The target is the BTB/POZ domain-containing protein At4g08455 from Arabidopsis thaliana: MRCISCREEYLPRNAGTCKECYVEAGETEEELKREIDDLKAKVAFLRLSSSLDHGTSSTSRSFTDVVLIASEDNAGSPPIPAHKSVLVSRSPVFKAMLENEMEESLSGTIKISDVSYDALRTFVYYLYTAEACLDEQMACDLLVMSEKYQVKHLKSYCERFLVTKLSPDNSLMTYAFAHQHNAKHVLDAALSQIVENMDKLTKREEYMELVEKDPRLIVEIYEAYLSKQVNTAAGGTSTSKTS

The starting binder is a nanobody, numbered sequentially along its chain: EVQLVESGGGLVQPGGSLRLSCAASGFTFSKYAMYWVRQAPGKGLEWVSEISSSGSYTKYPDSVKGRFTISRDNAKNTLYLQMNSLRPEDTAVYYCAAGSYKIRSWPTSEYFDYRGQGTLVTVSS

Structure prediction before any mutation:
């Protein structure tokens, strides 16, 4: 019997992996666990969470130099104090806005329309910590914001979350959302799931709604379906698209 | 920078007509479903009309169905609302909005990706 890892022959009683490759995999796993722990400690050291603790009098010296304000129509939304240096380091859009003496740089106020206070607060928190508490709505809101402000790390994070929530029930609408917002990873995952379930999905109410609302997306789905059918006999290929 | 600029509001008598326009820039207009929403004094936002990205699908609530007609010109990046047989209860600030597709398993959001500053329509004798 041959080891599936190193292809060395071993006794038939050992399932697919020789003892030496099994031990080596275990040693590699322990090495990776130690590296993960070390990286976690480095992240904890580098995390700027203490810079966000503005709620006590002892934290009034946070040295914030800019405020972000959610939506002109949300009267009474509290301003979110922040540091220009953090915004600039995380977003090319904030870098351009704040370094080129635009109105926002001079006034120290950044107004962001059509976003809830909670979404904006979560977005700013992510710029400091690389963490966000997501549900499906928040992931969509932050994905839109991450595209607008070119925060690629957050966009990828939101996309991975949305992919984990993908199901046949939401795949058509997830495809439409991802297409609209240039969310390539979510787009590809949703498209793949649609193509694999084509016969079931074409009978759903959501399909008929999409045909009525945006038939161009339906054409793209069918083109992908036809392309996959041609490629299935050749052993399947990645359909990653580039613009 | 994304901009949605509404125009065409004003004072009109009951039974009259107005045509609202919304000029869009800074995003791919033809990829977005477009909406008209309104806010009457002291009230919340009310959905008034929806049009698909291609213009082939429109939808209205019963309160305006048959009286209002949404249309779009994707070549000019412009959204329109023709309002006929206007009533005093149609008095509101009207907003043009661009929205995301609703994802079935996610909560319905009343926030749009983009919304204009609004135009006031007053229906009064």
């Amino acid at each position: 019997m041959r080891c599936i890892s190193c292809r060395e022959e071993y006794l038939p009683r050992n399932a697919g992996t020789c003892k030496e490759c099994y031990v080596e995999a275990g040693e590699t796993e322990e090495e990776l666990k130690r590296e993960i722990d070390d990286l976690k400690a480095k992240v904890a050291f580098l995390r700027l969470s203490s810079s966000l603790d503005h709620g006590t009098s002892s934290t009034s010296r946070s040295f914030t130099d800019v405020v972000l304000i959610a939506s002109e129509d949300n009267a009474g939304s509290p301003p979110i104090p922040a540091h220009k240096s953090v915004l600039v380091s995380r977003s090319p859009v904030f870098k351009a806005m704040l370094e080129n003496e635009m109105e926002e740089s001079l006034s120290g106020t950044i107004k962001i329309s059509d976003v809830s206070y909670d979404a904006l607060r979560t977005f700013v928190y992510y710029l400091y910590t690389a963490e966000a508490c997501l549900d499906e709505q928040m992931a969509c809101d932050l994905l839109v914001m991450s595209e607008k402000y070119q925060v690629k790390h957050l966009k990828s994070y939101c996309e991975r979350f949305l992919v984990t929530k993908l199901s046949p029930d939401n795949s058509l609408m997830t495809y439409a959302f991802a297409h609209q917002h240039n969310a390539k990873h979510v787009l590809d995952a949703a498209l793949s799931q649609i193509v694999e379930n084509m016969d079931k999905l074409t009978k759903r109410e959501e399909y008929m709604e999409l045909v009525e609302k945006d038939p161009r997306l339906i054409v793209e789905i069918y083109e992908a379906y036809l392309s996959k059918q041609v490629n299935t006999a050749a052993g399947g290929t990645s359909t990653s698209k580039t613009s | 920078e994304v901009q949605l600029v509404e125009s065409g509001g004003g004072l009109v008598q009951p039974g009259g007509s107005l045509r609202l326009s919304c000029a869009a820039s800074g995003f791919t207009f033809s990829k977005y479903a477009m909406y008209w929403v309104r806010q009457a004094p002291g009230k919340g936002l009310e959905w008034v009309s929806e049009i698909s990205s291609s213009g082939s699908y429109t939808k209205y609530p019963d309160s305006v169905k048959g009286r209002f007609t949404i249309s779009r010109d994707n070549a000019k990046n412009t959204l329109y609302l023709q309002m006929n047989s206007l009533r005093p209860e149609d008095t509101a600030v009207y907003y043009c909005a661009a929205g995301s597709y609703k994802i079935r398993s996610w909560p319905t959001s009343e926030y749009f990706d983009y919304r204009g500053q609004g135009t006031l329509v007053t229906v009064s004798s």

Every structure and every effect on binding described here comes from computation, not experiment.

The starting binder has no reliable pose, so its Thr28 in CDR1 and Ile103 and Ser105 in CDR3 have no assignable contacts. Should Thr28 to Tyr, Ile103 to Val and Ser105 to Gly go into affinity maturation? No; together they are predicted to undermine binding. The pose stays uncertain, leaving no contacts to explain why.

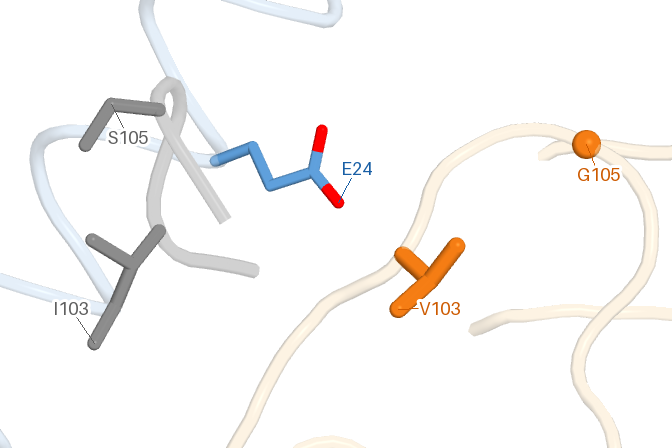
Ile103 to Val and Ser105 to Gly with target Glu24, showing old side chains in gray, new ones in orange and target residues in blue. These views use one predicted model apiece and draw its polar contacts as dashes; a bond that most other predictions lack is treated as absent in the text.

Suppose Ile103 to Val and Ser105 to Pro were present in that same unplaced CDR3. Would the binder become poorer? Yes, it is expected to. Again, no dependable pose emerges to suggest a cause.

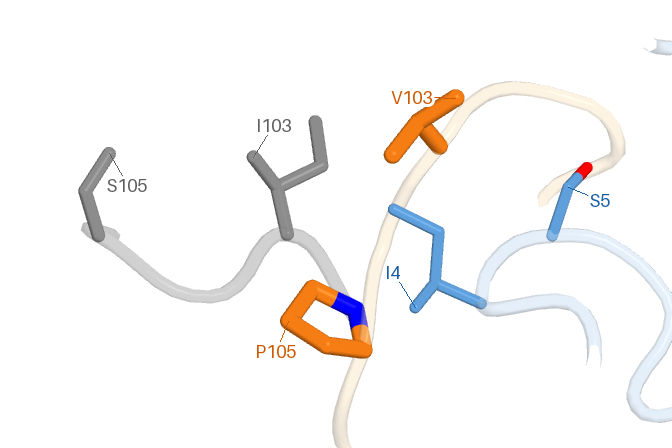
Ile103 to Val and Ser105 to Pro, with target Ile4 and Ser5.

Is binding impaired by Ser53 to Gln in CDR2, where the serine likewise has no known partner? No, predicted binding is preserved, and the starting design remains the running best. Gln53 only grazes target Lys213 and Asp214, perhaps too lightly to matter.

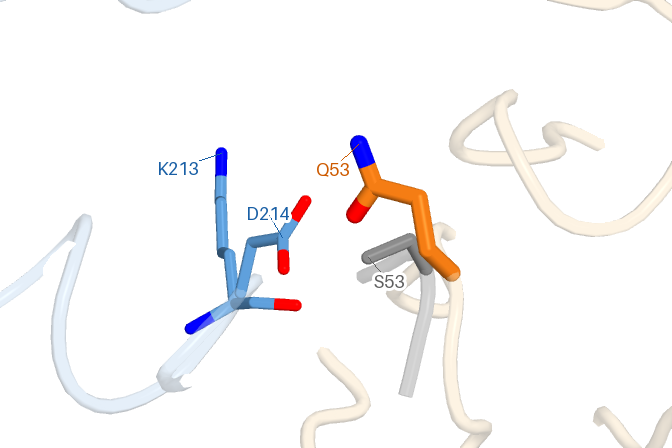
Ser53 to Gln, with target Lys213 and Asp214.

If you tried Lys102 to Arg, Ile103 to Pro and Pro107 to Gly, all CDR3 positions without established contacts, what would you anticipate? A large improvement is predicted, and this variant becomes the running best.

Arg102 forms a salt bridge with target Asp141 and lies against Cys140 and Phe177. Pro103 rests on target Asn170, Met173 and Thr174, while Gly107 skims target Gln137. Charge pairing and a reshaped loop plausibly seat CDR3 on these helices, though no single replacement can take the credit.

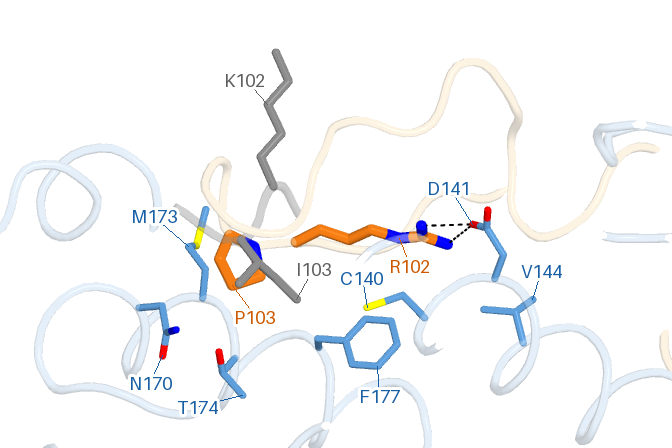
Lys102 to Arg and Ile103 to Pro, with target Cys140, Asp141, Met173 and Phe177.

The binder's Tyr111, in CDR3, lies against target Asp114, Val115 and Ser116. Assuming the Tyr111 to His variant were built, would it beat the running best? Probably not; they are predicted to be even. His111 has no stable contact, but new hydrogen bonds from binder Ser100 and Tyr101 to target Gln180 and Asp214, respectively, may compensate.

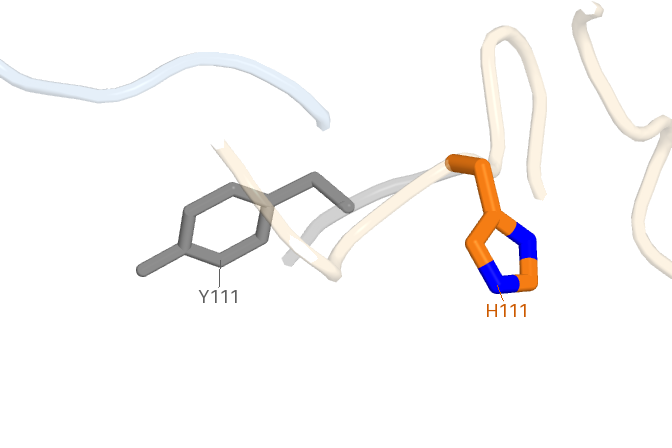
Tyr111 to His, with no target residue near enough to draw.

In CDR3, Arg104 has no lasting contact, Ser105 brushes target Asn170, and Trp106 covers target Glu136, Cys140, Leu162, Lys165, Asn170 and Thr174. Can you tell whether Arg104 to Phe, Ser105 to Pro and Trp106 to Glu damage the interface? Yes, predicted binding suffers greatly. The binder no longer has a reliable pose. Trading a broad aromatic surface for a carboxylate near target Glu136 is a plausible cause, but this variant does not isolate it.

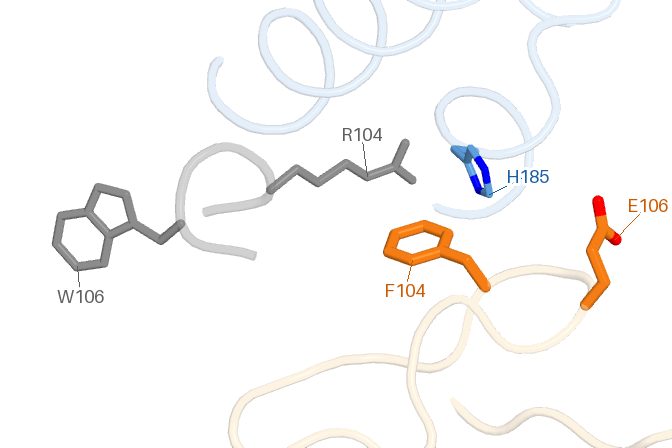
Arg104 to Phe and Trp106 to Glu, with target His185.

In the running best, Ser53 hydrogen-bonds to target Asp214. Should Ser53 to Gln go into affinity maturation on this background? Yes; it is predicted to boost binding and joins the running best.

Gln53 keeps the bond and also packs against Asp214, while binder Tyr101 gains a hydrogen bond to that aspartate and contact with target Phe177. The longer side chain was neutral earlier, so it may help only once CDR3 is seated.

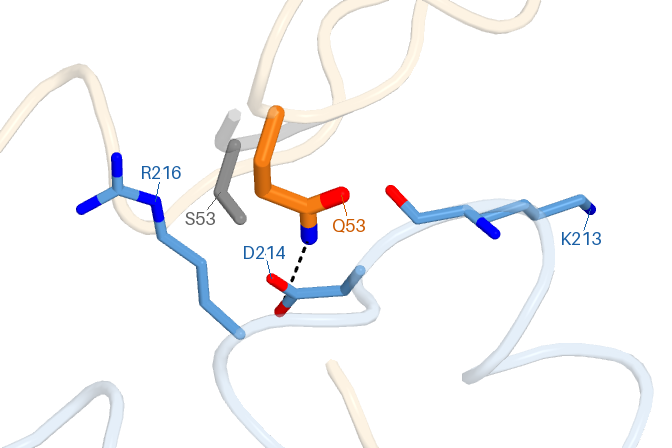
Ser53 to Gln, with target Lys213, Asp214 and Arg216.

Binder Arg104 now forms salt bridges with target Glu205 and Glu209, while Ser54 in CDR2 and Glu110 in CDR3 have no steady partners. Suppose Ser54 to Asp, Arg104 to Phe and Glu110 to Gln were present. Would the binder become poorer? No, it is modelled as about equally good, and the running best stands.

Phe104 settles on target Glu136, Cys140, Leu162 and Lys165, while binder Asp54 and Gln110 remain free. The new packing may simply offset the lost salt bridges.

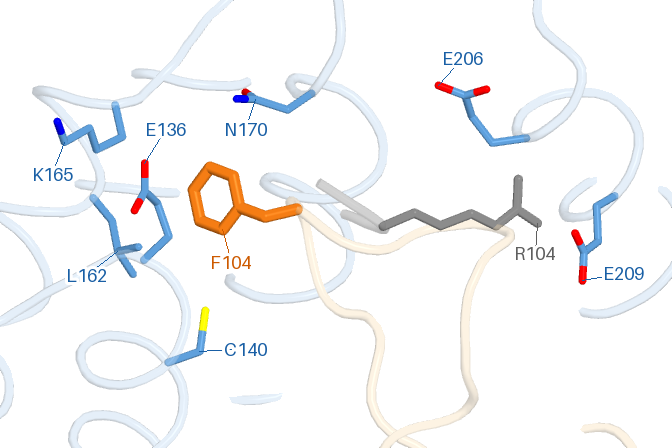
Arg104 to Phe, with target Glu136, Cys140, Leu162, Lys165 and Glu209.

Is binding impaired by Arg104 to Phe with Ser105 to Pro, replacing the salt-bridging arginine and a serine without stable contacts? No, computed binding is preserved, though not improved. Phe104 meets target Glu136, Leu162 and Asn170, and Pro105 meets target Gln137. Binder Tyr101 and Arg102 each lose some packing, which may help cancel those gains.

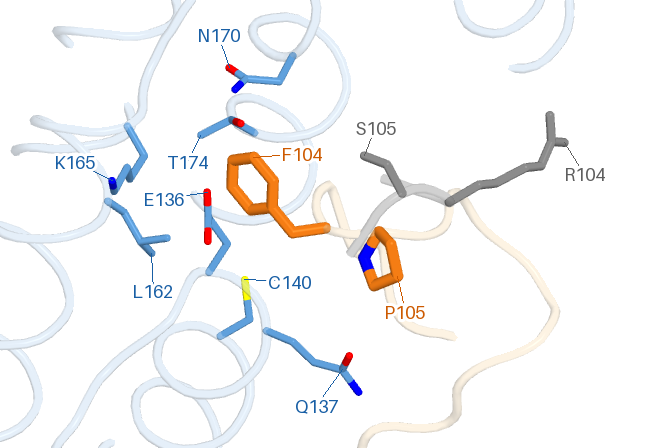
Arg104 to Phe and Ser105 to Pro, with target Glu136, Gln137, Leu162 and Asn170.

Phe27 in CDR1, like Ser54, has no regular contact with the target. If you tried Phe27 to Tyr and Ser54 to Asp, plus Arg104 to Phe at the salt-bridging position, what would you anticipate? Essentially no change in predicted binding. Tyr27 stays unengaged, Asp54 grazes target Pro215 and Arg216, and Phe104 again occupies the patch around target Leu162, apparently another even trade.

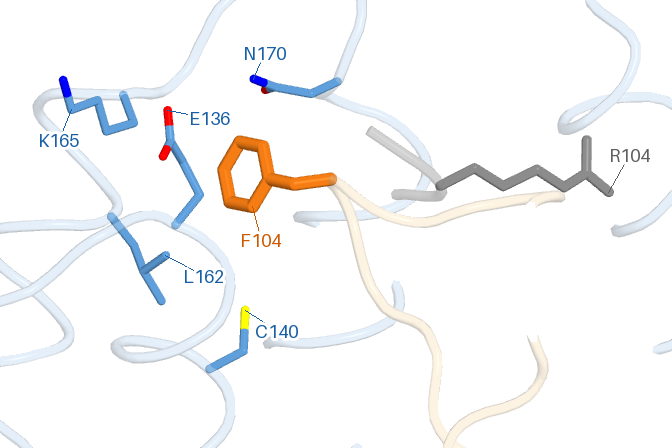
Arg104 to Phe, with target Glu136, Cys140, Leu162, Lys165 and Asn170.

In the running best, Trp106 still covers that patch and Arg104 still pairs with the target's glutamates. Would a variant built with Arg104 to Phe and Trp106 to Ser beat it? Probably not; the prediction is a tie. Ser106 makes no lasting contact, but Phe104 takes over most of the tryptophan's partners. This suggests that the patch accepts an aromatic ring from either position.

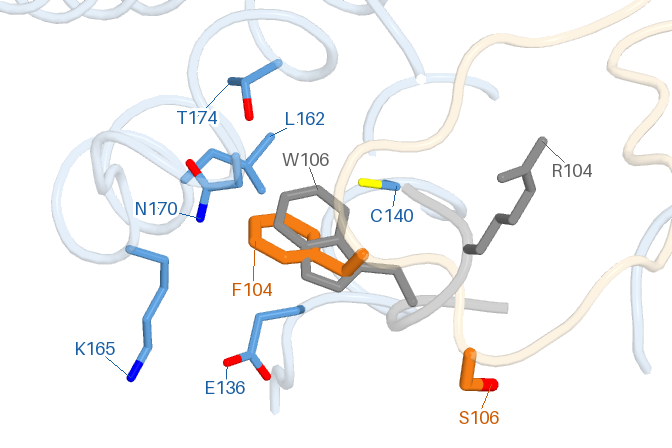
Arg104 to Phe and Trp106 to Ser, with target Glu136, Cys140, Leu162 and Lys165.

Can you tell whether Ser54 to Asp, Arg104 to Phe and Ser105 to Pro, which replace two unengaged serines and the salt-bridging arginine, damage the interface? Yes, binding is expected to suffer.

Phe104 reaches target Glu136, Leu162 and Asn170, while the other new residues make only glancing contact. Binder Tyr101 loses its packing on target Phe177 and Gln180 and its hydrogen bond to Asp214, which may explain the decline. Each replacement is tolerated in other variants, so the combination seems responsible.

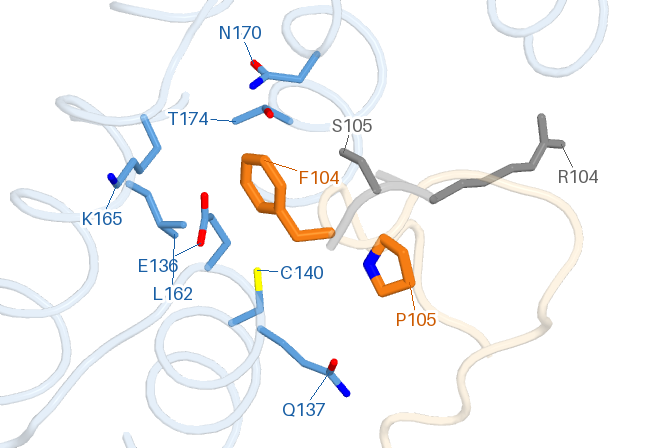
Arg104 to Phe and Ser105 to Pro, with target Glu136, Gln137, Leu162 and Asn170.

Ser109 in CDR3, like Ser54 and Glu110, has no steady partner, whereas Arg104 retains its salt bridges. Should Ser54 to Asp, Arg104 to Phe, Ser109 to Lys and Glu110 to Gln go into affinity maturation? Yes; they boost predicted binding, and all four enter the running best.

Phe104 fills the patch around target Leu162, and binder Trp106 moves onto target Met173, Glu206 and Glu209, so both rings are engaged. Asp54 brushes target Lys213 and Pro215. Only Lys109 distinguishes this from an earlier neutral variant, yet neither it nor Gln110 holds a target contact. Its benefit may be indirect, through loop shape or charge.

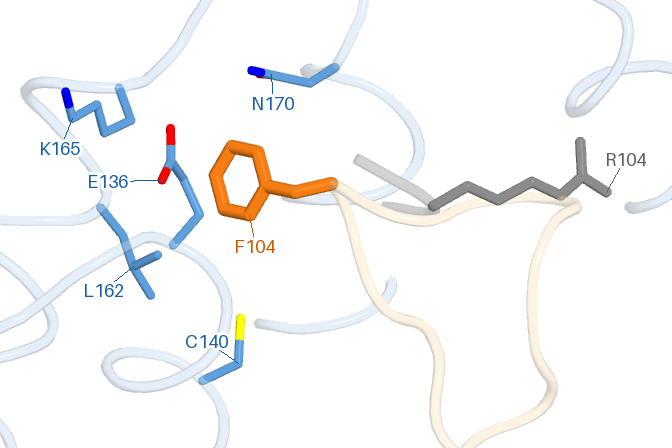
Arg104 to Phe, with target Glu136, Cys140, Leu162, Lys165 and Asn170.

Ser52 in CDR2 rests on target Lys213, and Trp106 occupies its new site by target Met173. Suppose Ser52 to Glu and Trp106 to Glu were present. Would the binder become poorer? Yes, weaker binding is predicted.

Glu52 still touches target Lys213, but Glu106 finds no stable partner, and binder Tyr57 loses target Glu212 and Lys213. A carboxylate probably substitutes poorly for a ring beside two glutamates, although either replacement could contribute.

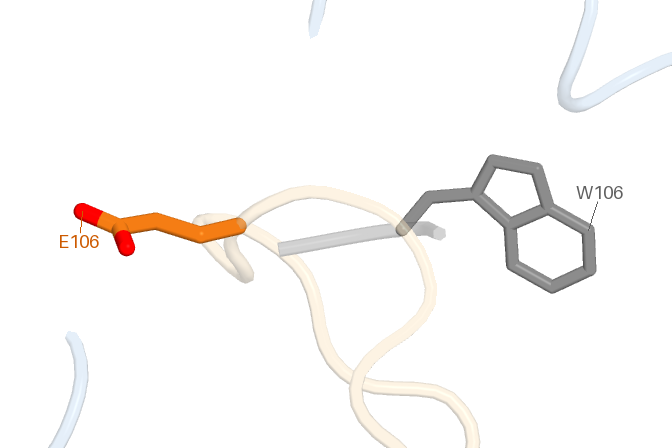
Trp106 to Glu, with no target residue near enough to draw.

Asp113 in CDR3 lies against target Val144 and His181 and hydrogen-bonds to the latter. Is binding impaired by Asp113 to His together with Trp106 to His at the site by target Met173? Yes, modelled binding is impaired. His113 keeps the packing without the hydrogen bond, and the smaller His106 holds no steady contact. Either loss could account for the decline.

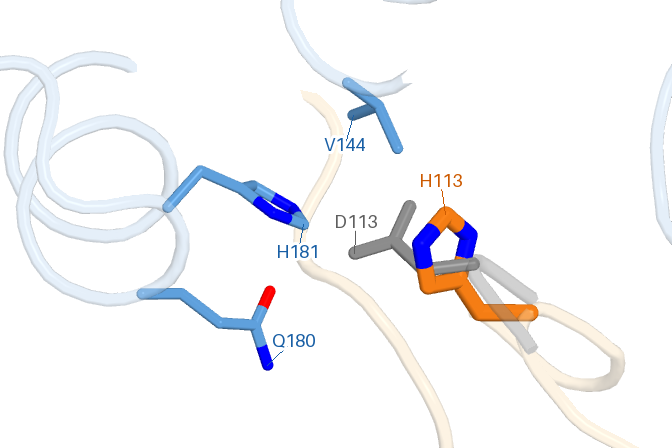
Asp113 to His, with target Val144, Gln180 and His181.

The best design overall carries Ser53 to Gln, Ser54 to Asp, Lys102 to Arg, Ile103 to Pro, Arg104 to Phe, Pro107 to Gly, Ser109 to Lys and Glu110 to Gln. It has a confidently modelled interface and is predicted to bind far better than the starting design.

Its sequence is: EVQLVESGGGLVQPGGSLRLSCAASGFTFSKYAMYWVRQAPGKGLEWVSEISQDGSYTKYPDSVKGRFTISRDNAKNTLYLQMNSLRPEDTAVYYCAAGSYRPFSWGTKQYFDYRGQGTLVTVSS

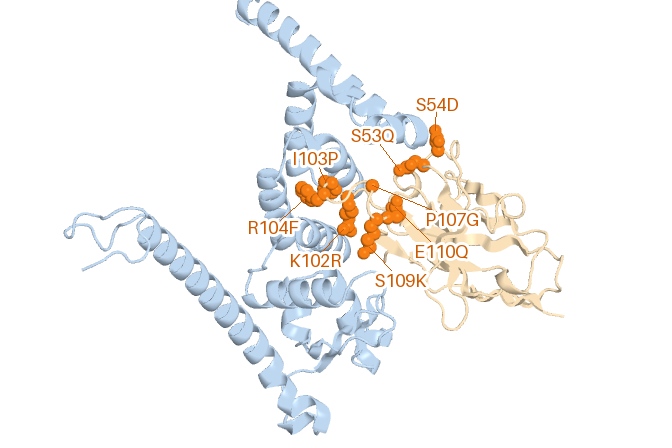
The final complex, with the target pale blue, the binder pale orange and side chains that differ from the start as orange spheres.

Against this target, the predictions favor a CDR3 that lays rings across the helices and secures them with polar contacts. Binder Tyr101 packs around target Met173 and Phe177 and hydrogen-bonds to Asp214. Arg102 supplies a positive charge for target Asp141, and compact Pro103 fits against target Met173 and Thr174. The patch around target Cys140 and Leu162 suits an aromatic residue from binder position 104 or 106, and the best design puts Phe104 there with Trp106 engaged nearby.

Around this core, the predictions favor hydrogen-bonding side chains: Gln53 for target Asp214 and Asp113 for target His181. Binder Lys109 also appears to help alongside Asp54, Phe104 and Gln110. They argue against the combinations that put Glu or His at binder position 106 or strip Tyr101 of several contacts, and against assuming that replacements tolerated in one setting will be tolerated together.